A minibinder against the competence protein ComK

The target is ComK from Oceanobacillus, possibly a single domain of it: MNEFKSDYIPTRETMALLPYTPLGDTSLVIEHNEQFIVRKSPIELIKKACLENHSTYDGRRDAVVYQTGYKRKVPIPINPGSDLYSFPTHSTTDPHCSWLFYHSISNIKPASGLTNPQLRTIITFHNGKQIPIDISYYTLKKQMGRTLTCIFVFSSEGREMLISR

The starting design is a minibinder of 88 residues: MDEEAERRDRLAEEIHRARLEVKRELLGSEDFKAMVAALAQVKAGASGGSPEIRANRERGRQRVEELADKWEAKLERRLEEAERRARR

The binder lays three helices against ComK. Helix 1 meets the target's His126, Asn127 and the backbone from Tyr102 to Ile105. Helix 2 covers a largely nonpolar surface that includes the target's Thr68, Phe152, Val153, Met161 and Leu162. Helix 3 runs past Lys141, Lys142, Gly145 and Arg146 of ComK. All structures and effects are computed, not measured, and come from comparing predicted interfaces. Each round mutates the incumbent, the best design so far, and is judged against it.

Round 1. Together, p.Arg19Ile in helix 1 and p.Glu72Ala in helix 3 come out behind in the prediction. Arg19 hydrogen-bonds to the target backbone at Tyr102, His103 and Ile105, whereas isoleucine, with no polar group, only rests against His103. Glu72 lies along ComK's Lys141, Met144 and Gly145, while alanine just grazes Gly145 and Leu148. Either loss could be responsible, and the starting design remains the incumbent.

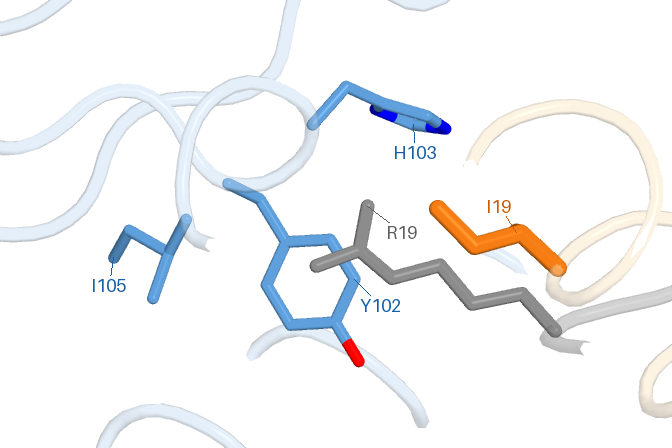
The mutation p.Arg19Ile beside the target's Tyr102, His103 and Ile105, with the old side chain gray, the new one orange and target residues blue. Here and below, any dashes link polar atoms that lie close in one sampled model; some don't hold up in repeat predictions, and the text doesn't count them.

Round 2. The set p.Arg8Met, p.Glu65Lys, p.Asp69Gln and p.Glu76Asp is predicted to be strongly deleterious, and no reliable pose emerges. In the incumbent, Arg8 touches the target's Asn127, and the acids in helix 3 form salt bridges with ComK: Glu65 with Lys142 and Arg146, Asp69 with Lys142, and Glu76 with Lys141. Reversing one acid's charge, neutralizing another and shortening the last plausibly spoils this pairing, though the round cannot apportion the blame.

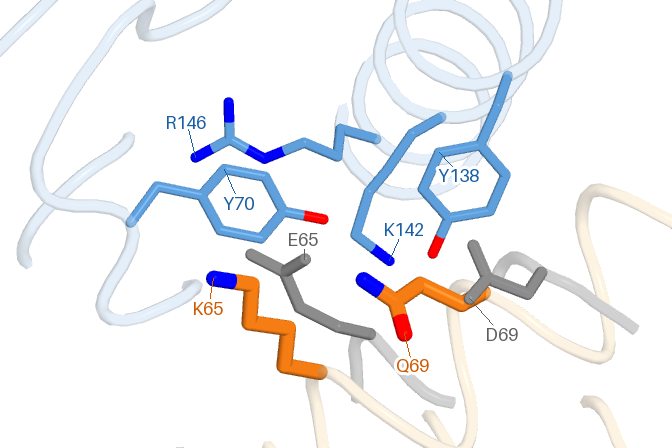
The mutations p.Glu65Lys and p.Asp69Gln, laid onto the incumbent's pose, near the target's Tyr70, Tyr138, Lys142 and Arg146.

Round 3. Combining p.Ala40Val in helix 2 with p.Leu79Gln in helix 3 gives a far poorer predicted binder, which cannot be placed with confidence. Ala40 only brushes the target's Arg165, and Leu79 its Ser106. Such faint contacts do not explain so large an effect.

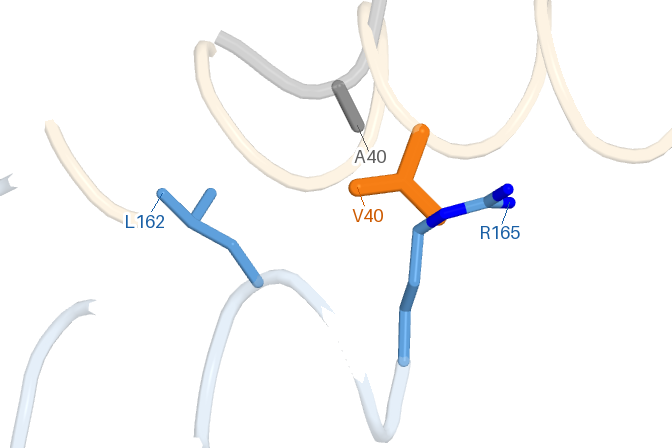
The mutation p.Ala40Val, laid onto the incumbent's pose, near the target's Leu162 and Arg165.

Round 4. In helix 2, p.Val36Gln is predicted to be neutral. Val36 sits at the fringe of the target's Phe152, Met161 and Leu162, and glutamine keeps no stable contact with ComK. The position apparently contributes little, and the incumbent stays.

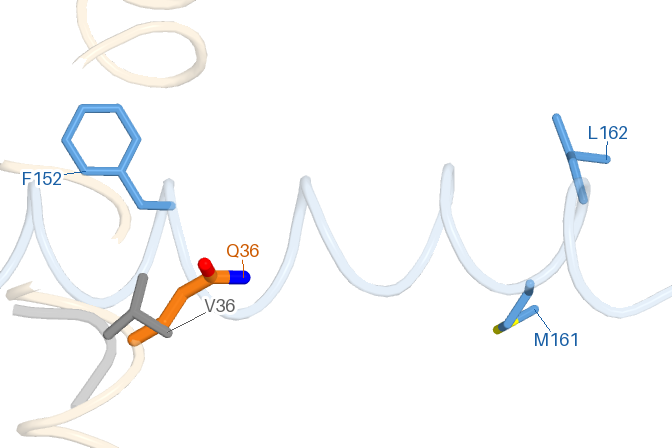
The mutation p.Val36Gln beside the target's Phe152, Met161 and Leu162.

Round 5. On its own, p.Glu65Val is expected to hurt severely, leaving the pose uncertain. Glu65 rests against the target's Tyr70 and Arg146 and pairs its charge with Lys142 and Arg146. Valine probably lacks both the charge and the reach for this role, and its branched side chain also suits a helix less well.

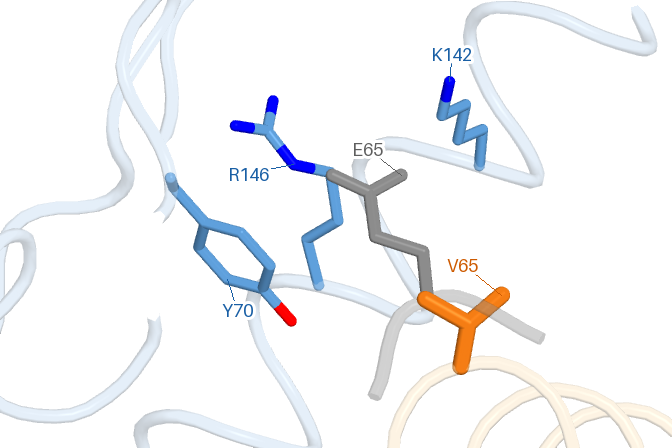
The mutation p.Glu65Val beside the target's Tyr70, Lys142 and Arg146.

Round 6. The single mutation p.Glu65Lys comes out far behind in the prediction, again without a dependable pose. Lysine has the length, but would bring a positive charge to the target's Lys142 and Arg146, so repulsion is the likely cause. This mutation alone suffices for a setback like that of round 2, although its companions there are not thereby cleared.

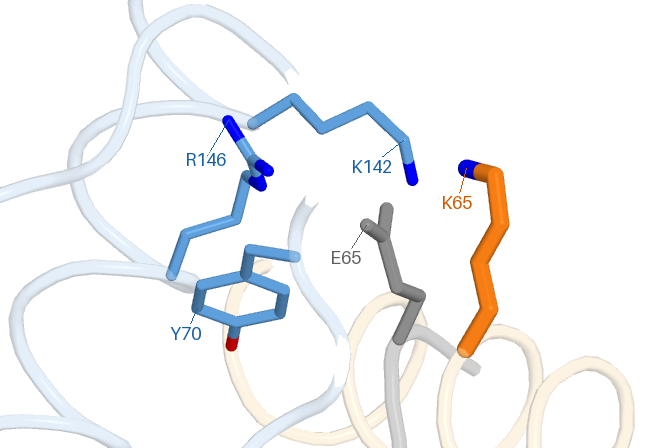
The mutation p.Glu65Lys, laid onto the incumbent's pose, near the target's Tyr70, Lys142 and Arg146.

Round 7. With p.Leu39Arg in helix 2, the design is a much poorer predicted binder and has no settled placement. Leu39 nestles among the target's Thr68, Phe152, Val153 and Leu162. Arginine would have to fit a longer, charged side chain into these mostly nonpolar surroundings, presumably shedding water without finding a countercharge.

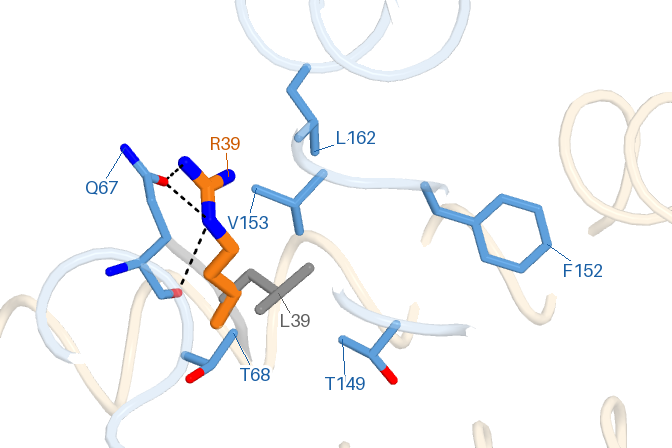
The mutation p.Leu39Arg among the target's Gln67, Thr68, Thr149, Phe152, Val153 and Leu162.

Round 8. The helix 3 pair p.Arg61Leu and p.Asp69Pro is predicted to be highly deleterious, with no trustworthy pose. Arg61 touches the target's Gly69 and sits near the like charge of its Lys71, so leucine might have offered some relief. Proline, however, removes Asp69's salt bridge to ComK's Lys142 and tends to break a helix. It is the likelier culprit, but is not tested alone.

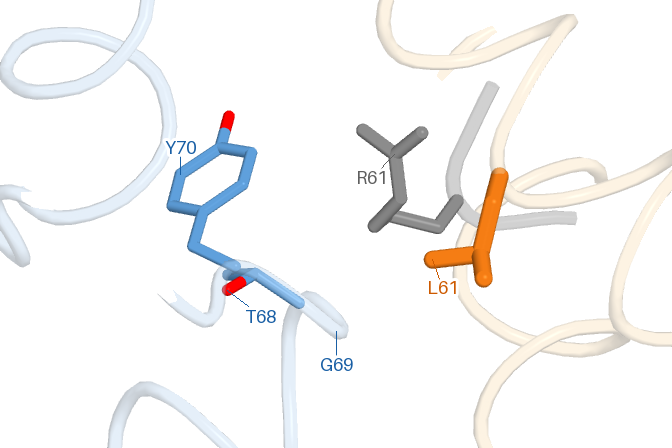
The mutation p.Arg61Leu beside the target's Thr68, Gly69 and Tyr70.

Round 9. The mutation p.Glu65Met is expected to hurt. Methionine leans on the target's Lys142, but the salt bridges to Lys142 and Arg146 are gone. The penalty is smaller than for valine or lysine, which suggests that a long, uncharged side chain preserves some packing without replacing the acid.

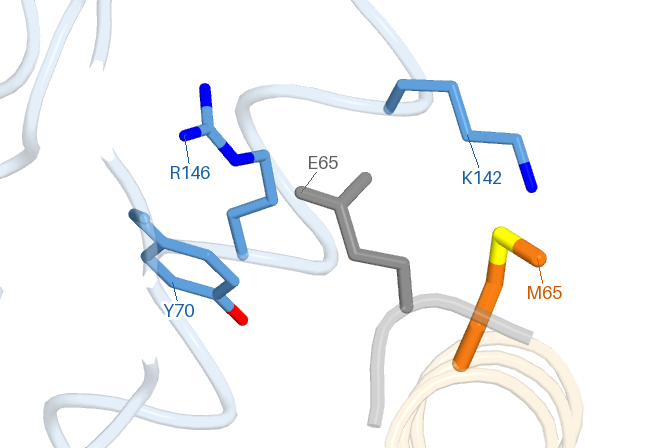
The mutation p.Glu65Met beside the target's Tyr70, Lys142 and Arg146.

Round 10. At the same position, p.Glu65Arg falls far behind in the prediction and yields no credible pose. Like lysine, arginine would face the target's Lys142 and Arg146 with a charge of their own sign. Glutamate outperforms every replacement tried, consistent with a need for negative charge here, and the starting design is still the incumbent.

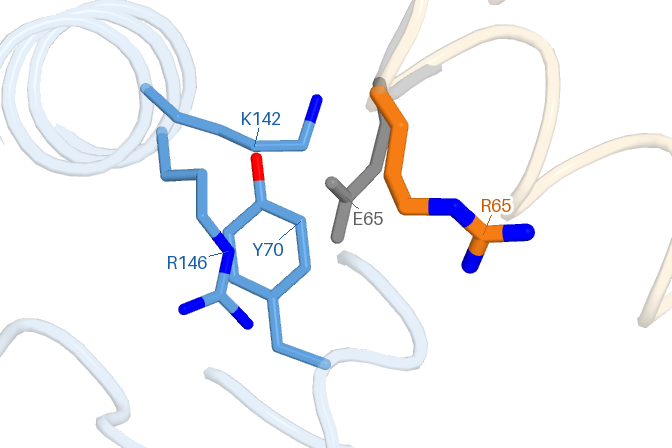
The mutation p.Glu65Arg, laid onto the incumbent's pose, near the target's Tyr70, Lys142 and Arg146.

Round 11. In helix 1, p.Arg19His is predicted to be strongly beneficial. Histidine gives up arginine's hydrogen bonds to the target backbone at Tyr102 and His103, keeps the one at Ile105, and sets its ring against Tyr102 and His103. A compact, polar ring may suit these aromatic neighbors, offering a flat face and hydrogen bonding that isoleucine lacks. Elsewhere, the binder's Asp9 and Ala12 gain hydrogen bonds to ComK's His32 and His126, respectively, while Lys23 loses its salt bridge to the target's Glu157, so part of the gain may come from the helix resettling. This variant becomes the incumbent.

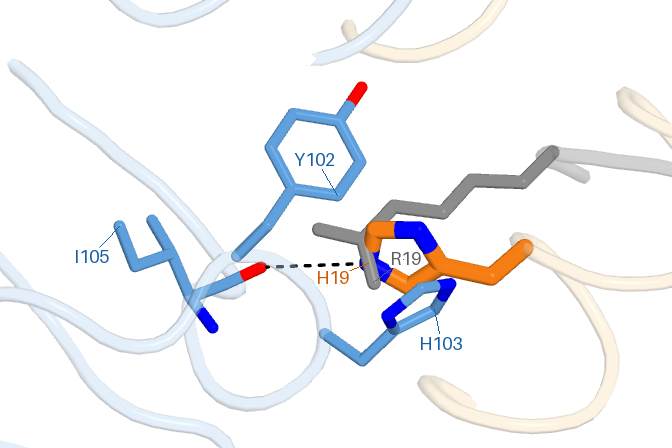
The mutation p.Arg19His beside the target's Tyr102, His103 and Ile105.

Round 12. Made together, p.Ala12Arg, p.Ile15Val, p.Lys23Arg and p.Lys43Arg give a better predicted binder. The binder's new Arg12 keeps alanine's contacts with the target's His126 and reaches further, forming a salt bridge with Glu13, touching His32 and hydrogen-bonding to the backbone of ComK's own Arg12. Val15 lies on the target's Ser106 and His126 as isoleucine does, and Arg23 retains lysine's current salt bridge to ComK's Asp83. In helix 2, Arg43 stays against the target's Tyr66 and Gln67, but trades a hydrogen bond with Gln67 for one to the Leu162 backbone. The added reach at 12 and 43 is a plausible but unproven source of the gain, and the whole set is carried forward.

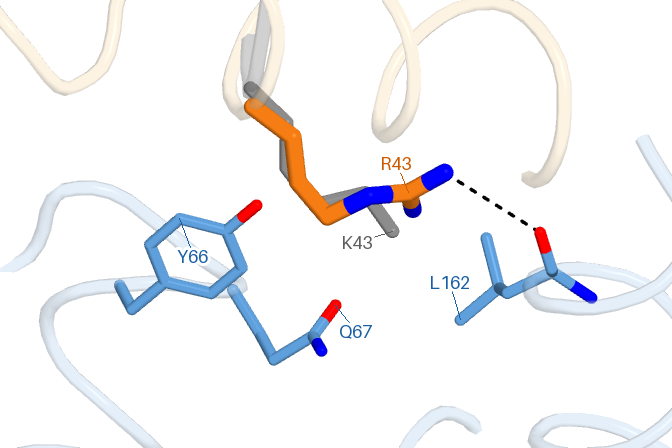
The mutation p.Lys43Arg beside the target's Tyr66, Gln67 and Leu162.

Round 13. The pair p.Val36Ala and p.Glu72Gln comes out ahead in the prediction. Alanine keeps valine's contact with the target's Met161 and gives up Phe152. Gln72, like the glutamate it replaces, hydrogen-bonds to ComK's Tyr102 and lies over Met144 and Gly145, a job that needs no charge. Nearby, the binder's Phe32 gains contact with the target's Glu157 and Gly158, and Trp71 with Leu148. The helices may seat more closely, but the contacts do not show which mutation matters. Both join the incumbent.

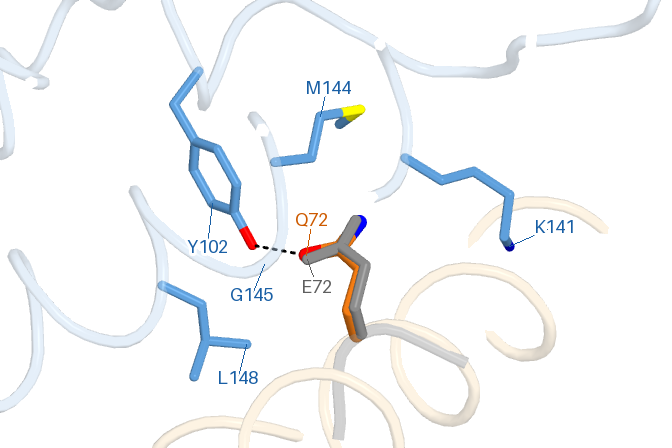
The mutation p.Glu72Gln among the target's Tyr102, Lys141, Met144, Gly145 and Leu148.

Round 14. In the loop after helix 2, p.Ala46Gln leaves predicted binding about the same. Alanine rests on the target's Tyr66, whereas glutamine hydrogen-bonds to the backbone of Val65 and Tyr66. The new bonds may only repay the cost of displacing water and fixing a flexible side chain. Ala46 stays.

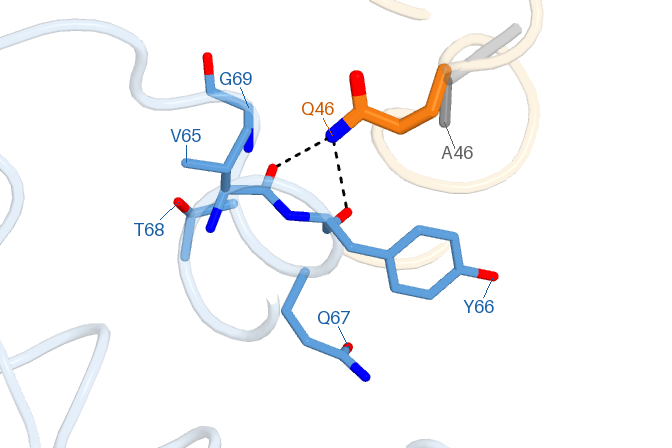
The mutation p.Ala46Gln beside the target's Val65, Tyr66, Gln67, Thr68 and Gly69.

Round 15. The combination of p.Arg8Leu, p.Leu39Met, p.Ala68Leu and p.Leu79Gln is expected to hurt badly. Leu8 still touches the target's Asn127 but cannot make arginine's hydrogen bond to Asn33. Met39 keeps ComK's Leu162 and loses Phe152 and Val153, while Gln79 lets go of its Ser106. Ala68 fits against the target's Gly145, whereas leucine meets Leu148, Thr149 and Phe152 instead, perhaps wedging the helices apart. No single cause can be assigned, and the set is dropped.

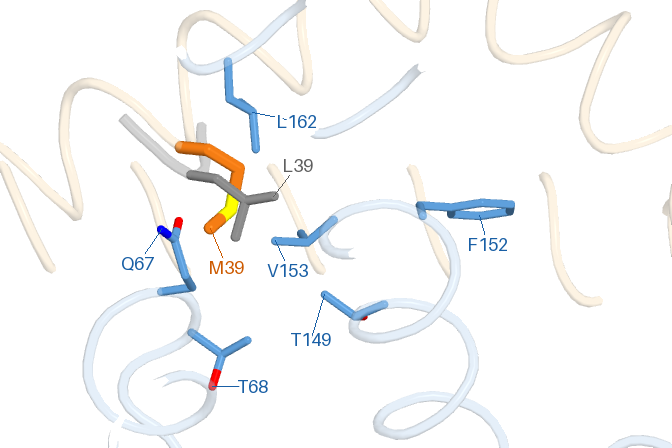
The mutation p.Leu39Met among the target's Gln67, Thr68, Thr149, Phe152, Val153 and Leu162.

Round 16. Applying p.Arg12Leu to helix 1 gives a poorer predicted binder. Leucine still lies against the target's His126, but the salt bridge to Glu13, the contact with His32 and the hydrogen bonds to the backbone of ComK's Arg12 and His126 disappear. This polar patch appears to favor a long, positive side chain, so the binder keeps its arginine.

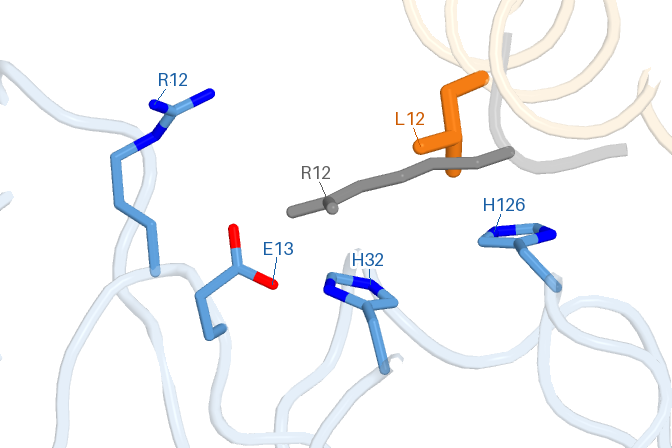
The binder mutation p.Arg12Leu beside the target's Arg12, Glu13, His32 and His126.

Round 17. Late in helix 3, p.Glu83Arg is predicted to be neutral. Glutamate hydrogen-bonds to the target's Ser106, while arginine lies along Ser106 and Asn107 and bonds to both. These partners are uncharged, which may be why either charge serves. The incumbent is unchanged.

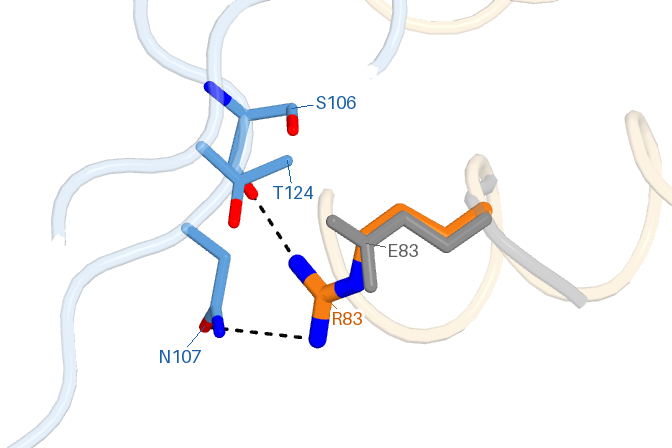
The mutation p.Glu83Arg beside the target's Ser106, Asn107 and Thr124.

Round 18. In helix 2, p.Val42Ile comes out level in the prediction. Both side chains rest on the target's Thr68, and isoleucine's extra carbon finds no new partner. Val42 is retained.

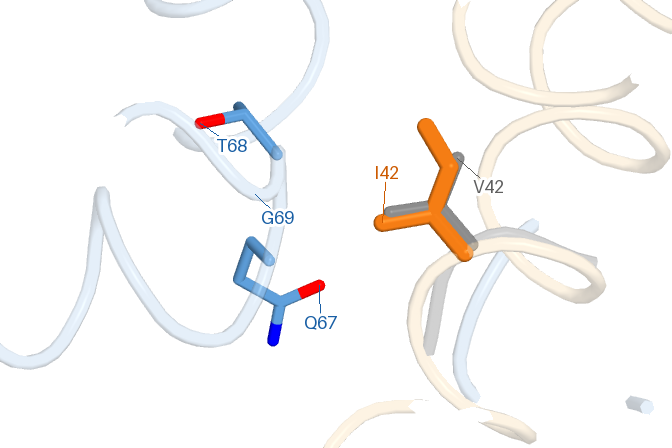
The mutation p.Val42Ile beside the target's Gln67, Thr68 and Gly69.

The best design overall is that of round 13, which carries p.Ala12Arg, p.Ile15Val, p.Arg19His, p.Lys23Arg, p.Val36Ala, p.Lys43Arg and p.Glu72Gln. It is a far better predicted binder than the start, with a confidently modelled interface.

Its sequence is: MDEEAERRDRLREEVHRAHLEVRRELLGSEDFKAMAAALAQVRAGASGGSPEIRANRERGRQRVEELADKWQAKLERRLEEAERRARR

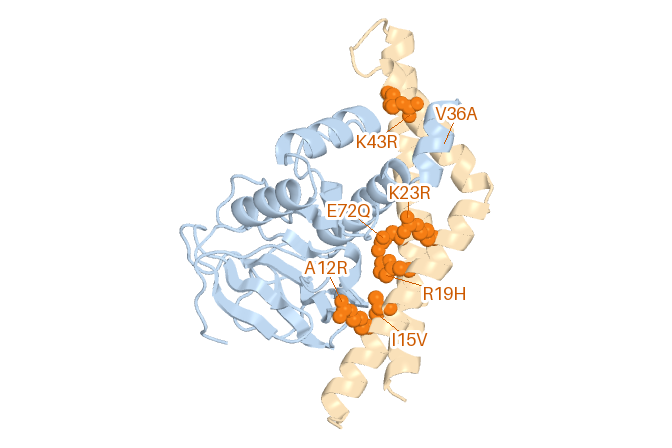
The final complex, with the target pale blue, the binder pale orange and the side chains that differ from the start as orange spheres.

Against ComK, the predictions favor a different chemistry on each helix. On helix 1, they prefer histidine at 19, beside the target's Tyr102 and His103, and arginine at 12, reaching its Glu13. On helix 2, they favor leucine at 39 against ComK's Phe152, Val153 and Leu162, with the binder's Phe32 and Met35 covering the same nonpolar surface. On helix 3, they favor glutamate at 65, facing the target's Lys142. The best design also keeps Asp69 and Glu76 opposite the target's lysines, a small Ala68 over its Gly145, and a polar Gln72 toward its Tyr102, though none of these is tested alone.

Positions 36, 42, 46 and 83 tolerate the substitutions tried, and extra contacts there bring no predicted gain by themselves. The predictions most clearly disfavor losing or reversing the charge at 65, putting arginine into the nonpolar site at 39, and exchanging the arginine at 12 for leucine. Proline within helix 3 and added bulk at 68 are also suspect, on the weaker evidence of combined mutations.